# Editing a nanobody against a phage integrase domain

A proline stands where a short, positively charged loop runs into a helix. It marks our site on a phage integrase central domain-containing protein from an unclassified Gilliamella, whose sequence here may represent just one domain.

The target: MFFLSKLFKSTKPQTVNQWLDEYIKILDGRNLKPKTIEIKTYLIKVIRQQIGDNPLPQITPPDISKIIKIYTDQDKAPSAKCMYHLLKDVFREAYAHGWNDRNPAEP

The starting nanobody: DVQLVESGGGVVQPGGSLRLSCVASGYPVSDLLNGWYRQAPGKEREKVAHIYRSGRLHYADSAKGRFTISRDESKNTVYLQMNSLRPEDTAAYYCRAFDLRTAEAYWGQGTLVTVSS

The predicted pose of the binder on its target:
């Protein structure tokens, strides 16, 4: 297990888009309902539009807040909550893989 | 663009079996989230079964134990094997594909399944 896991290690992503391409593989492998996967994928499309080209290690808490504001400005609190949880998980996984020094979506 | 063509629908007696096929073109089925949906007359369309890119499966409660979703990458085809069919399974069955990279969904034209004695 450990040896084979190292053999399949992904190339270090440079941008948020490159990381998101790897993250959707993680998402697809979870025990989530298909509708949940689709909803998260729609939210990922928004993340790509806002910060997709940005260098992954340079994402900051203000970058996260700006994305959340898209939904709060439209009084879409449930969508804002879903986006926040998604951003938190995306960057938690990036931190866990060693791509970021901290999770910019954490306080 | 992804194109989906369903086949294999027909009329069967209760307790019978059918295998539905969904042939895809324009993109590999192994790279898509594939599923089967159905719509009975006067009812809303409902989920039946999904096969994830990883090969993991998900079934609606009404399908568990009776239906099996699978795919054949060499034929670029997704299947729904339906066993122990009941009159309430009578519906139009639709193949759906979803691309996680683009958030695009694609639908087939549907194939009719009628279960009657």
């Amino acid at each position: 297990m450990f040896f084979l896991s190292k053999l399949f290690k992904s190339t270090k992503p440079q941008t948020v888009n490159q990381w998101l391409d790897e993250y959707i593989k993680i998402l697809d492998g979870r025990n989530l309902k298909p509708k949940t996967i689709e909803i998260k994928t729609y939210l990922i499309k928004v993340i790509r539009q806002q910060i997709g080209d940005n260098p992954l290690p340079q994402i900051t808490p203000p970058d996260i807040s700006k994305i959340i504001k898209i939904y709060t400005d439209q009084d879409k609190a449930p969508s804002a909550k879903c986006m926040y949880h998604l951003l938190k998980d995306v960057f938690r996984e990036a931190y866990a893989h060693g791509w970021n020094d901290r999770n910019p979506a954490e306080p | 663009d992804v194109q989906l063509v369903e086949s294999g629908g027909g009329v069967v007696q209760p307790g019978g079996s059918l295998r539905l096929s969904c042939v895809a073109s324009g993109y590999p089925v192994s790279d898509l989230l594939n599923g089967w949906y159905r719509q009975a007359p006067g009812k809303e369309r409902e989920k039946v079964a999904h096969i994830y890119r990883s090969g993991r499966l998900h079934y609606a409660d009404s399908a568990k134990g009776r239906f099996t979703i699978s795919r054949d990458e060499s034929k670029n085809t997704v299947y729904l094997q339906m066993n122990s069919l009941r009159p309430e399974d009578t519906a139009a069955y639709y193949c759906r594909a979803f691309d996680l990279r683009t958030a695009e969904a694609y639908w087939g034209q549907g194939t009719l399944v009628t279960v009657s004695s």

Nothing here is measured in a lab: structures and outcomes alike are computed predictions. Numbering is sequential along each chain, with no antibody scheme.

The proline is target P34. The nanobody's CDR2 lies against it and the preceding loop, while CDR3 reaches across the neighboring helices. Each candidate is compared with the parent sequence, the best design up to that point.

## R56L

R56L, in CDR2, is predicted to destabilize the complex greatly. The arginine donates a hydrogen bond to the backbone of target R30, which a leucine side chain cannot do. Losing that bond may be the cause, but the candidate has no reliable pose to inspect.

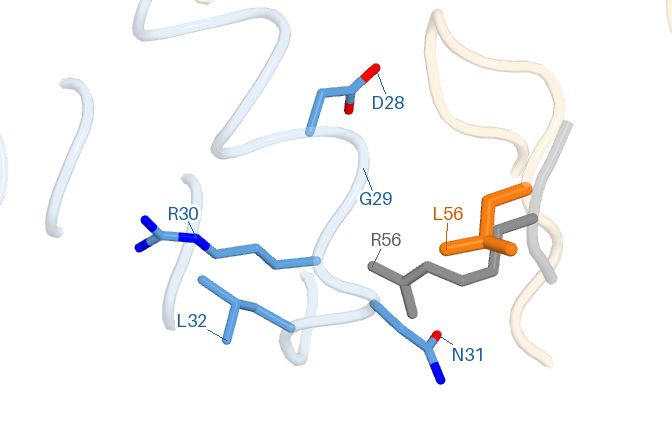
R56L beside target D28 to L32, with the old side chain gray, the new one orange and target residues blue. In every panel, a dashed line is a polar contact in that particular model; a bond that most other predictions lack is treated as absent in the text.

## H58D

The CDR2 edit H58D is predicted to leave stability about the same. Aspartate rests against target P34 as histidine does, so the position seems to tolerate a negative charge. The parent sequence stays.

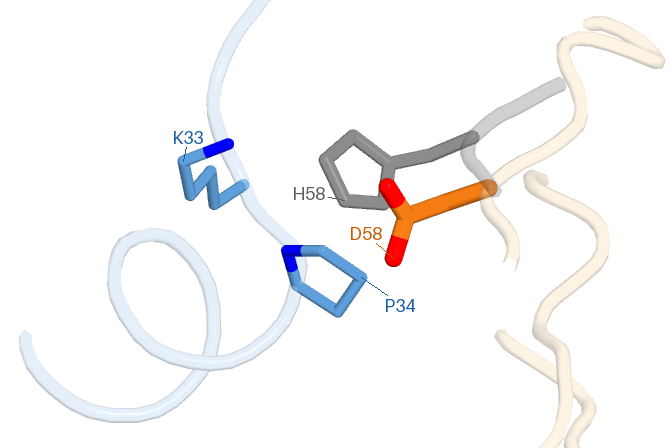
H58D with target K33 and P34.

## Y52R

A large destabilization is predicted for Y52R, also in CDR2. The tyrosine packs against target D28, P34 and I37 and hydrogen-bonds to the backbone of L32. Arginine yields no trustworthy pose, perhaps because a charged group suits this partly nonpolar patch poorly.

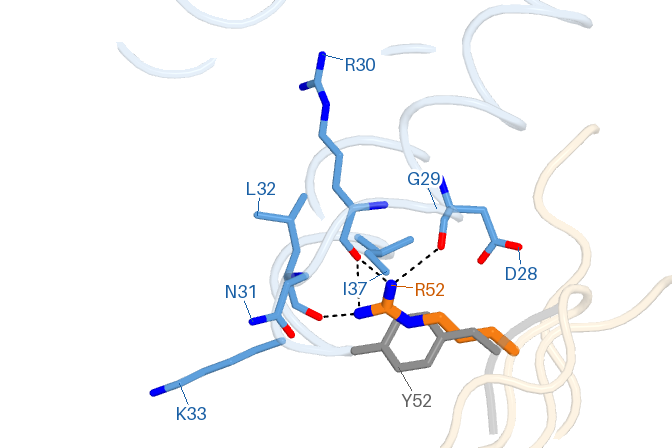
Y52R with target D28 to K33 and I37.

## Y52F

Y52F is predicted to stabilize the complex, and it enters the parent sequence. Phenylalanine keeps the packing on target D28, P34 and I37 but gives up the bond to L32. Nonpolar contact seems to be what counts here, and the hydroxyl's bond may not repay the cost of shedding water.

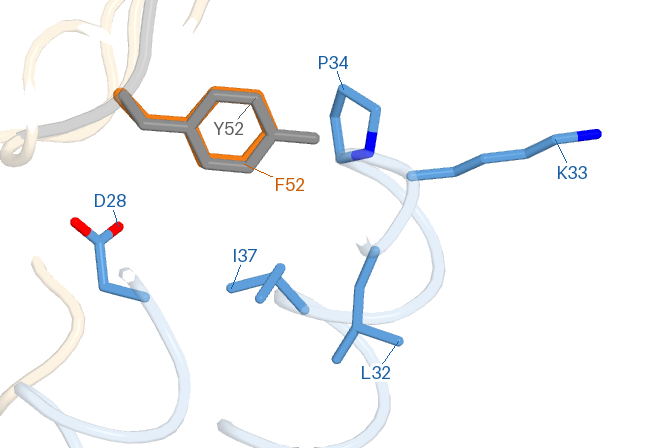
Y52F with target D28, L32, K33, P34 and I37.

## L33M and H58D

Together, L33M in CDR1 and H58D are predicted to stabilize the complex, and both are carried forward. The binder's leucine only grazes target P34 and E38, whereas the longer methionine packs against both. Binder D58 keeps its contact with P34 and now forms a salt bridge with target K33. H58D alone was neutral on an earlier parent, but this bridge is new, so either edit may contribute.

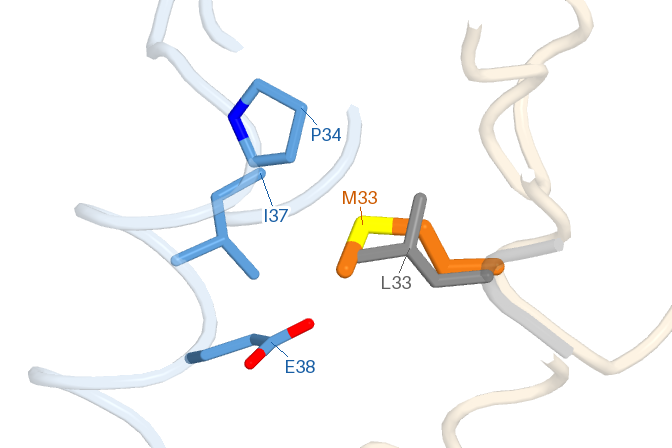
L33M with target P34, I37 and E38.

## F52L

With F52L, predicted stability hardly moves. Leucine keeps the ring's contact with target I37 and loses the one with P34, while binder L100 picks up target D28. An aromatic ring appears optional if the side chain stays hydrophobic. The parent sequence retains F52.

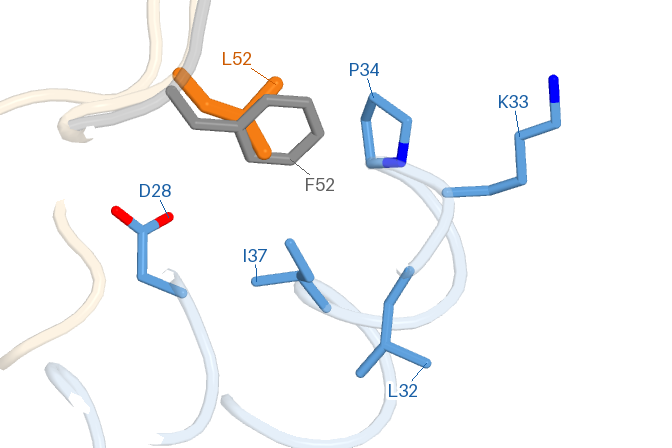
F52L with target D28, L32, K33, P34 and I37.

## R96S and F98H

The CDR3 pair R96S and F98H is predicted to destabilize the complex severely. In the parent, R96 forms a salt bridge with target E38, and F98 packs against E38, T41 and Y42. Serine is short and uncharged, and histidine is more polar than phenylalanine. Either could explain why no dependable pose emerges.

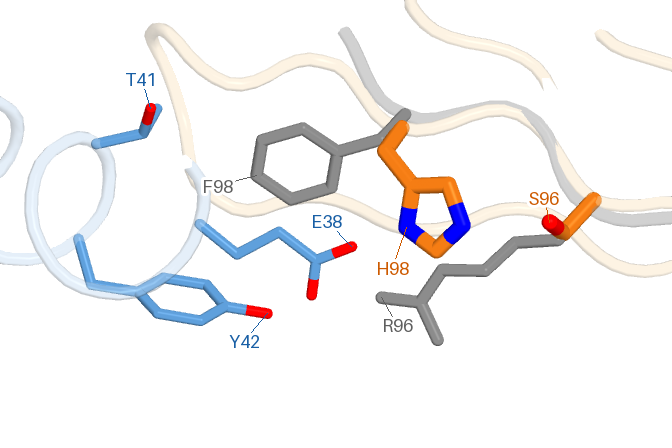
R96S and F98H laid onto the parent's pose, with target E38, T41 and Y42.

## L100I and T102W

L100I with T102W, both in CDR3, is predicted to destabilize the complex greatly. Isoleucine keeps leucine's contact with target I24 but trades I37 for D28 and T41. Tryptophan lies against target R48, where threonine merely brushes K45. The contacts do not clearly explain so large a loss.

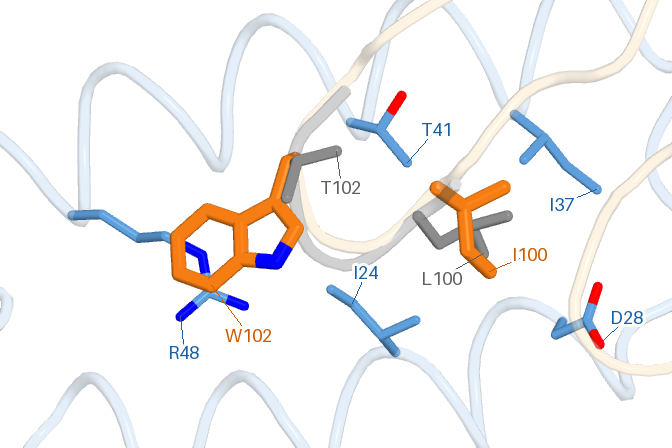
L100I and T102W with target I24, D28, I37, T41 and R48.

## R53Y and D58L

Destabilization is predicted for the CDR2 edits R53Y and D58L. Tyrosine preserves arginine's packing and backbone hydrogen bond with target D28 and adds contact with K25. Leucine still meets target P34 but cannot pair with K33. The lost salt bridge is a plausible cause, though binder M33 also loses target P34 and binder L100 loses target I37.

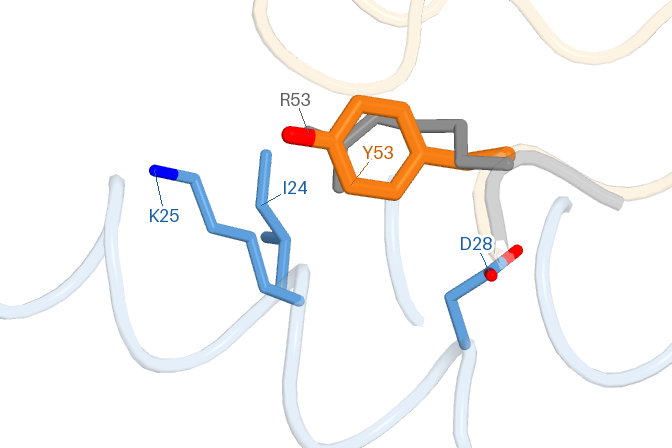
R53Y with target I24, K25 and D28.

## D58P and F98V

Combining D58P and F98V is predicted to destabilize the complex sharply, and no reliable pose results. Proline removes the charge that pairs with target K33 and constrains the backbone. Valine is probably too short to cover target E38, T41 and Y42 as the ring does. Their effects cannot be separated.

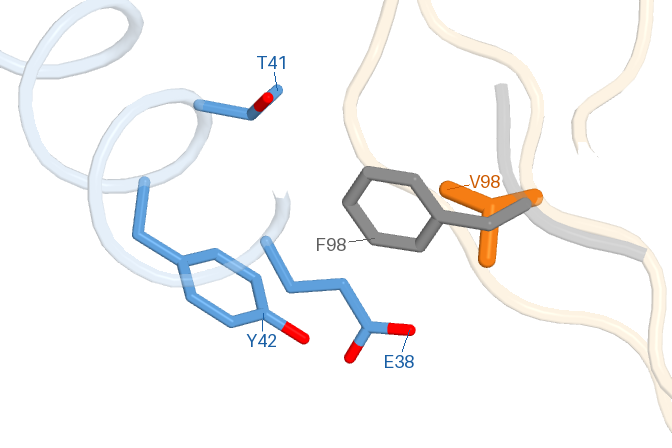
F98V laid onto the parent's pose, with target E38, T41 and Y42.

## D58Y and D99N

D58Y, paired with D99N in CDR3, is predicted to destabilize the complex. Tyrosine keeps the contact with target P34 but loses the salt bridge to K33. Binder position 99 only skims target T41 before and after, so suspicion falls on the bridge, without proof.

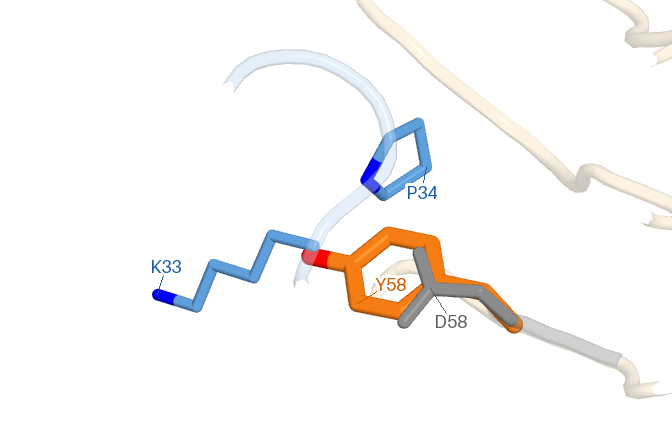
D58Y with target K33 and P34.

## M33Y and F52R

For M33Y with F52R, the prediction is strong destabilization. The parent's methionine and phenylalanine share target P34 and extend to E38 and I37, respectively, while the candidate has no credible pose. Arginine at 52 already fared badly alone, so we learn little about tyrosine at 33.

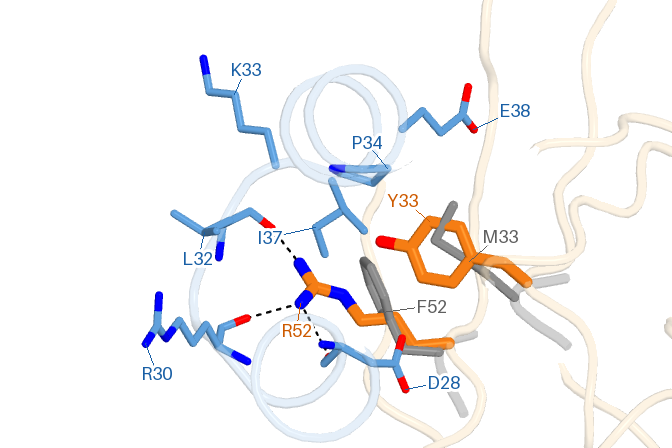
M33Y and F52R with target D28, R30, L32, K33, P34, I37 and E38.

## R101E

R101E, in CDR3, is predicted to destabilize the complex greatly. The arginine packs on target I24 in this parent, and in the starting design it forms a salt bridge with target D21. Glutamate puts a negative charge near that aspartate, so repulsion likely adds to the cost of removing arginine.

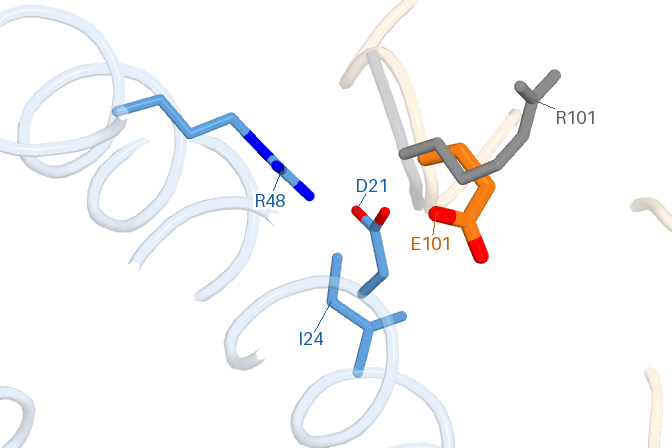
R101E with target D21, I24 and R48.

## F52Y and R96Y

A large loss of stability is predicted when F52Y accompanies R96Y. Y52 keeps its packing on target P34 and I37 and regains the bond to the L32 backbone, but it was already the less favored ring. Y96 replaces the salt bridge to target E38 with a hydrogen bond, probably a weaker substitute. Both edits may cost something.

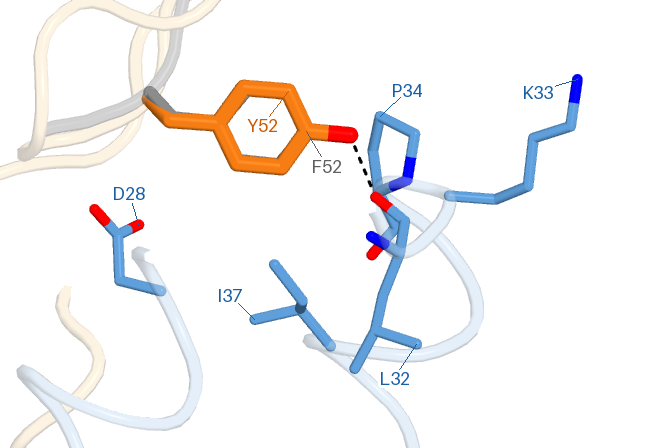
F52Y with target D28, L32, K33, P34 and I37.

## L100F and R101M

L100F and R101M together are predicted to destabilize the complex severely. In the parent, both positions touch target I24, and L100 also meets I37. A larger ring might crowd that space, and methionine removes the positive charge near target D21. With no convincing pose, both explanations remain tentative.

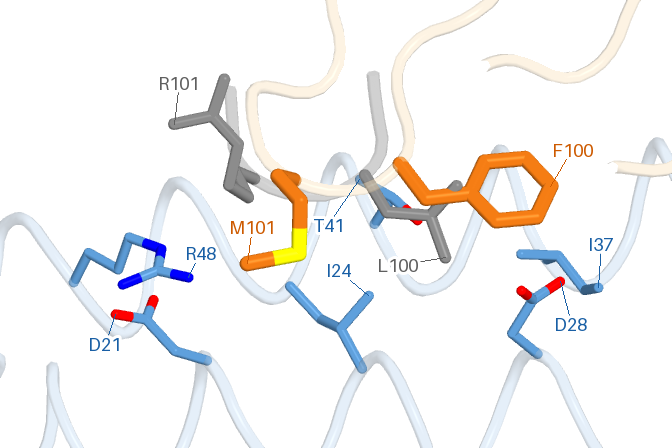
L100F and R101M with target D21, I24, D28, I37, T41 and R48.

## R53M and F98Y

R53M with F98Y is predicted to stabilize the complex greatly, and both edits join the parent sequence. Methionine keeps the packing and backbone bond with target D28 and adds contact with K25, possibly helped by the removal of a positive charge near that lysine. Tyrosine gives up target Y42 but still packs on E38 and T41, now hydrogen-bonding to T41 and the E38 backbone. Unlike at position 52, an added hydroxyl accompanies a gain, although neither edit is isolated.

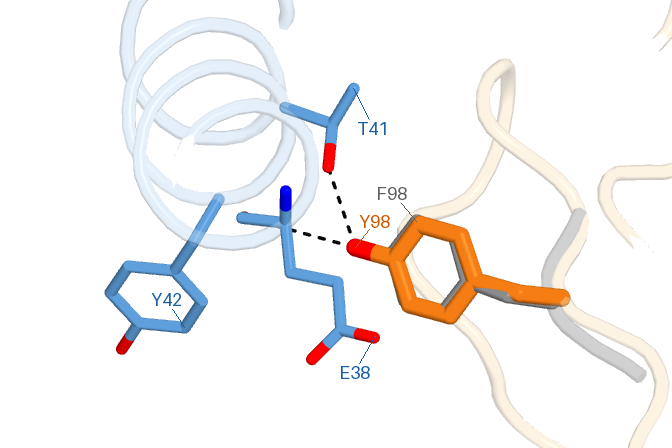
F98Y with target E38, T41 and Y42.

## R96Y and R101I

R96Y plus R101I is predicted to destabilize the complex greatly. Y96 again reduces the salt bridge with target E38 to a hydrogen bond. Isoleucine keeps the contact with target I24, but the backbone hydrogen bond that R101 makes with target R48 in this parent disappears. Either loss could matter.

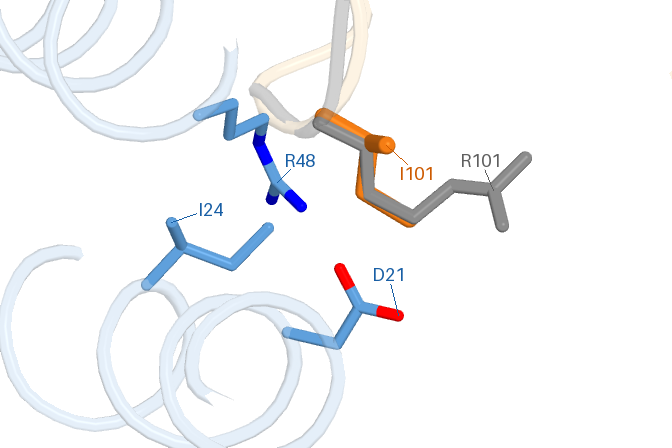
R101I with target D21, I24 and R48.

## What this target wants from a binder

The best design carries L33M, Y52F, R53M, H58D and F98Y. Its interface is modelled with confidence, and the complex is predicted to be much more stable than at the start.

Its sequence: DVQLVESGGGVVQPGGSLRLSCVASGYPVSDLMNGWYRQAPGKEREKVAHIFMSGRLDYADSAKGRFTISRDESKNTVYLQMNSLRPEDTAAYYCRAYDLRTAEAYWGQGTLVTVSS

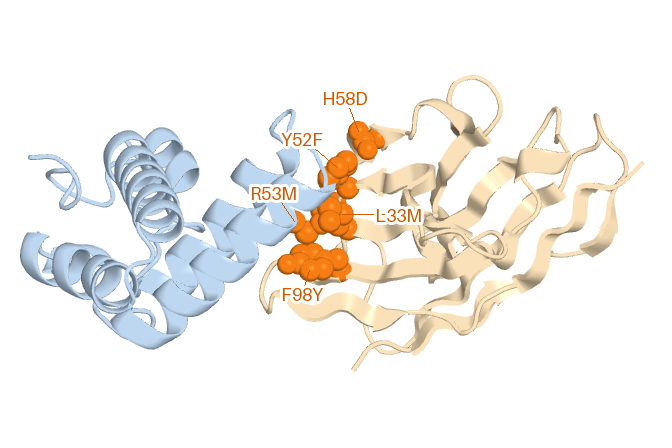
The final complex, with the target pale blue, the binder pale orange and side chains that differ from the start as orange spheres.

The predictions favor nonpolar cover over target P34 and I37, supplied by methionine at binder position 33 and phenylalanine or leucine at 52. Binder L100 extends that cover toward target I24. They also favor methionine at 53, against target K25 and D28, and tyrosine at 98, bonding to target E38 and T41, though these two are supported only as a pair.

Around this packing, the predictions favor well-placed polar and charged groups. Binder R56 bonds to the target backbone at D28, R30 and L32, binder D58 pairs with target K33, and binder R96 pairs with target E38. Arginine is also preferred at 101, on the side near target D21.

The clearest things to avoid, from single edits, are arginine at 52, leucine at 56 and glutamate at 101. Paired edits also argue, less directly, against removing the charge at 58 or 96, shrinking the ring at 98 or replacing the leucine at 100.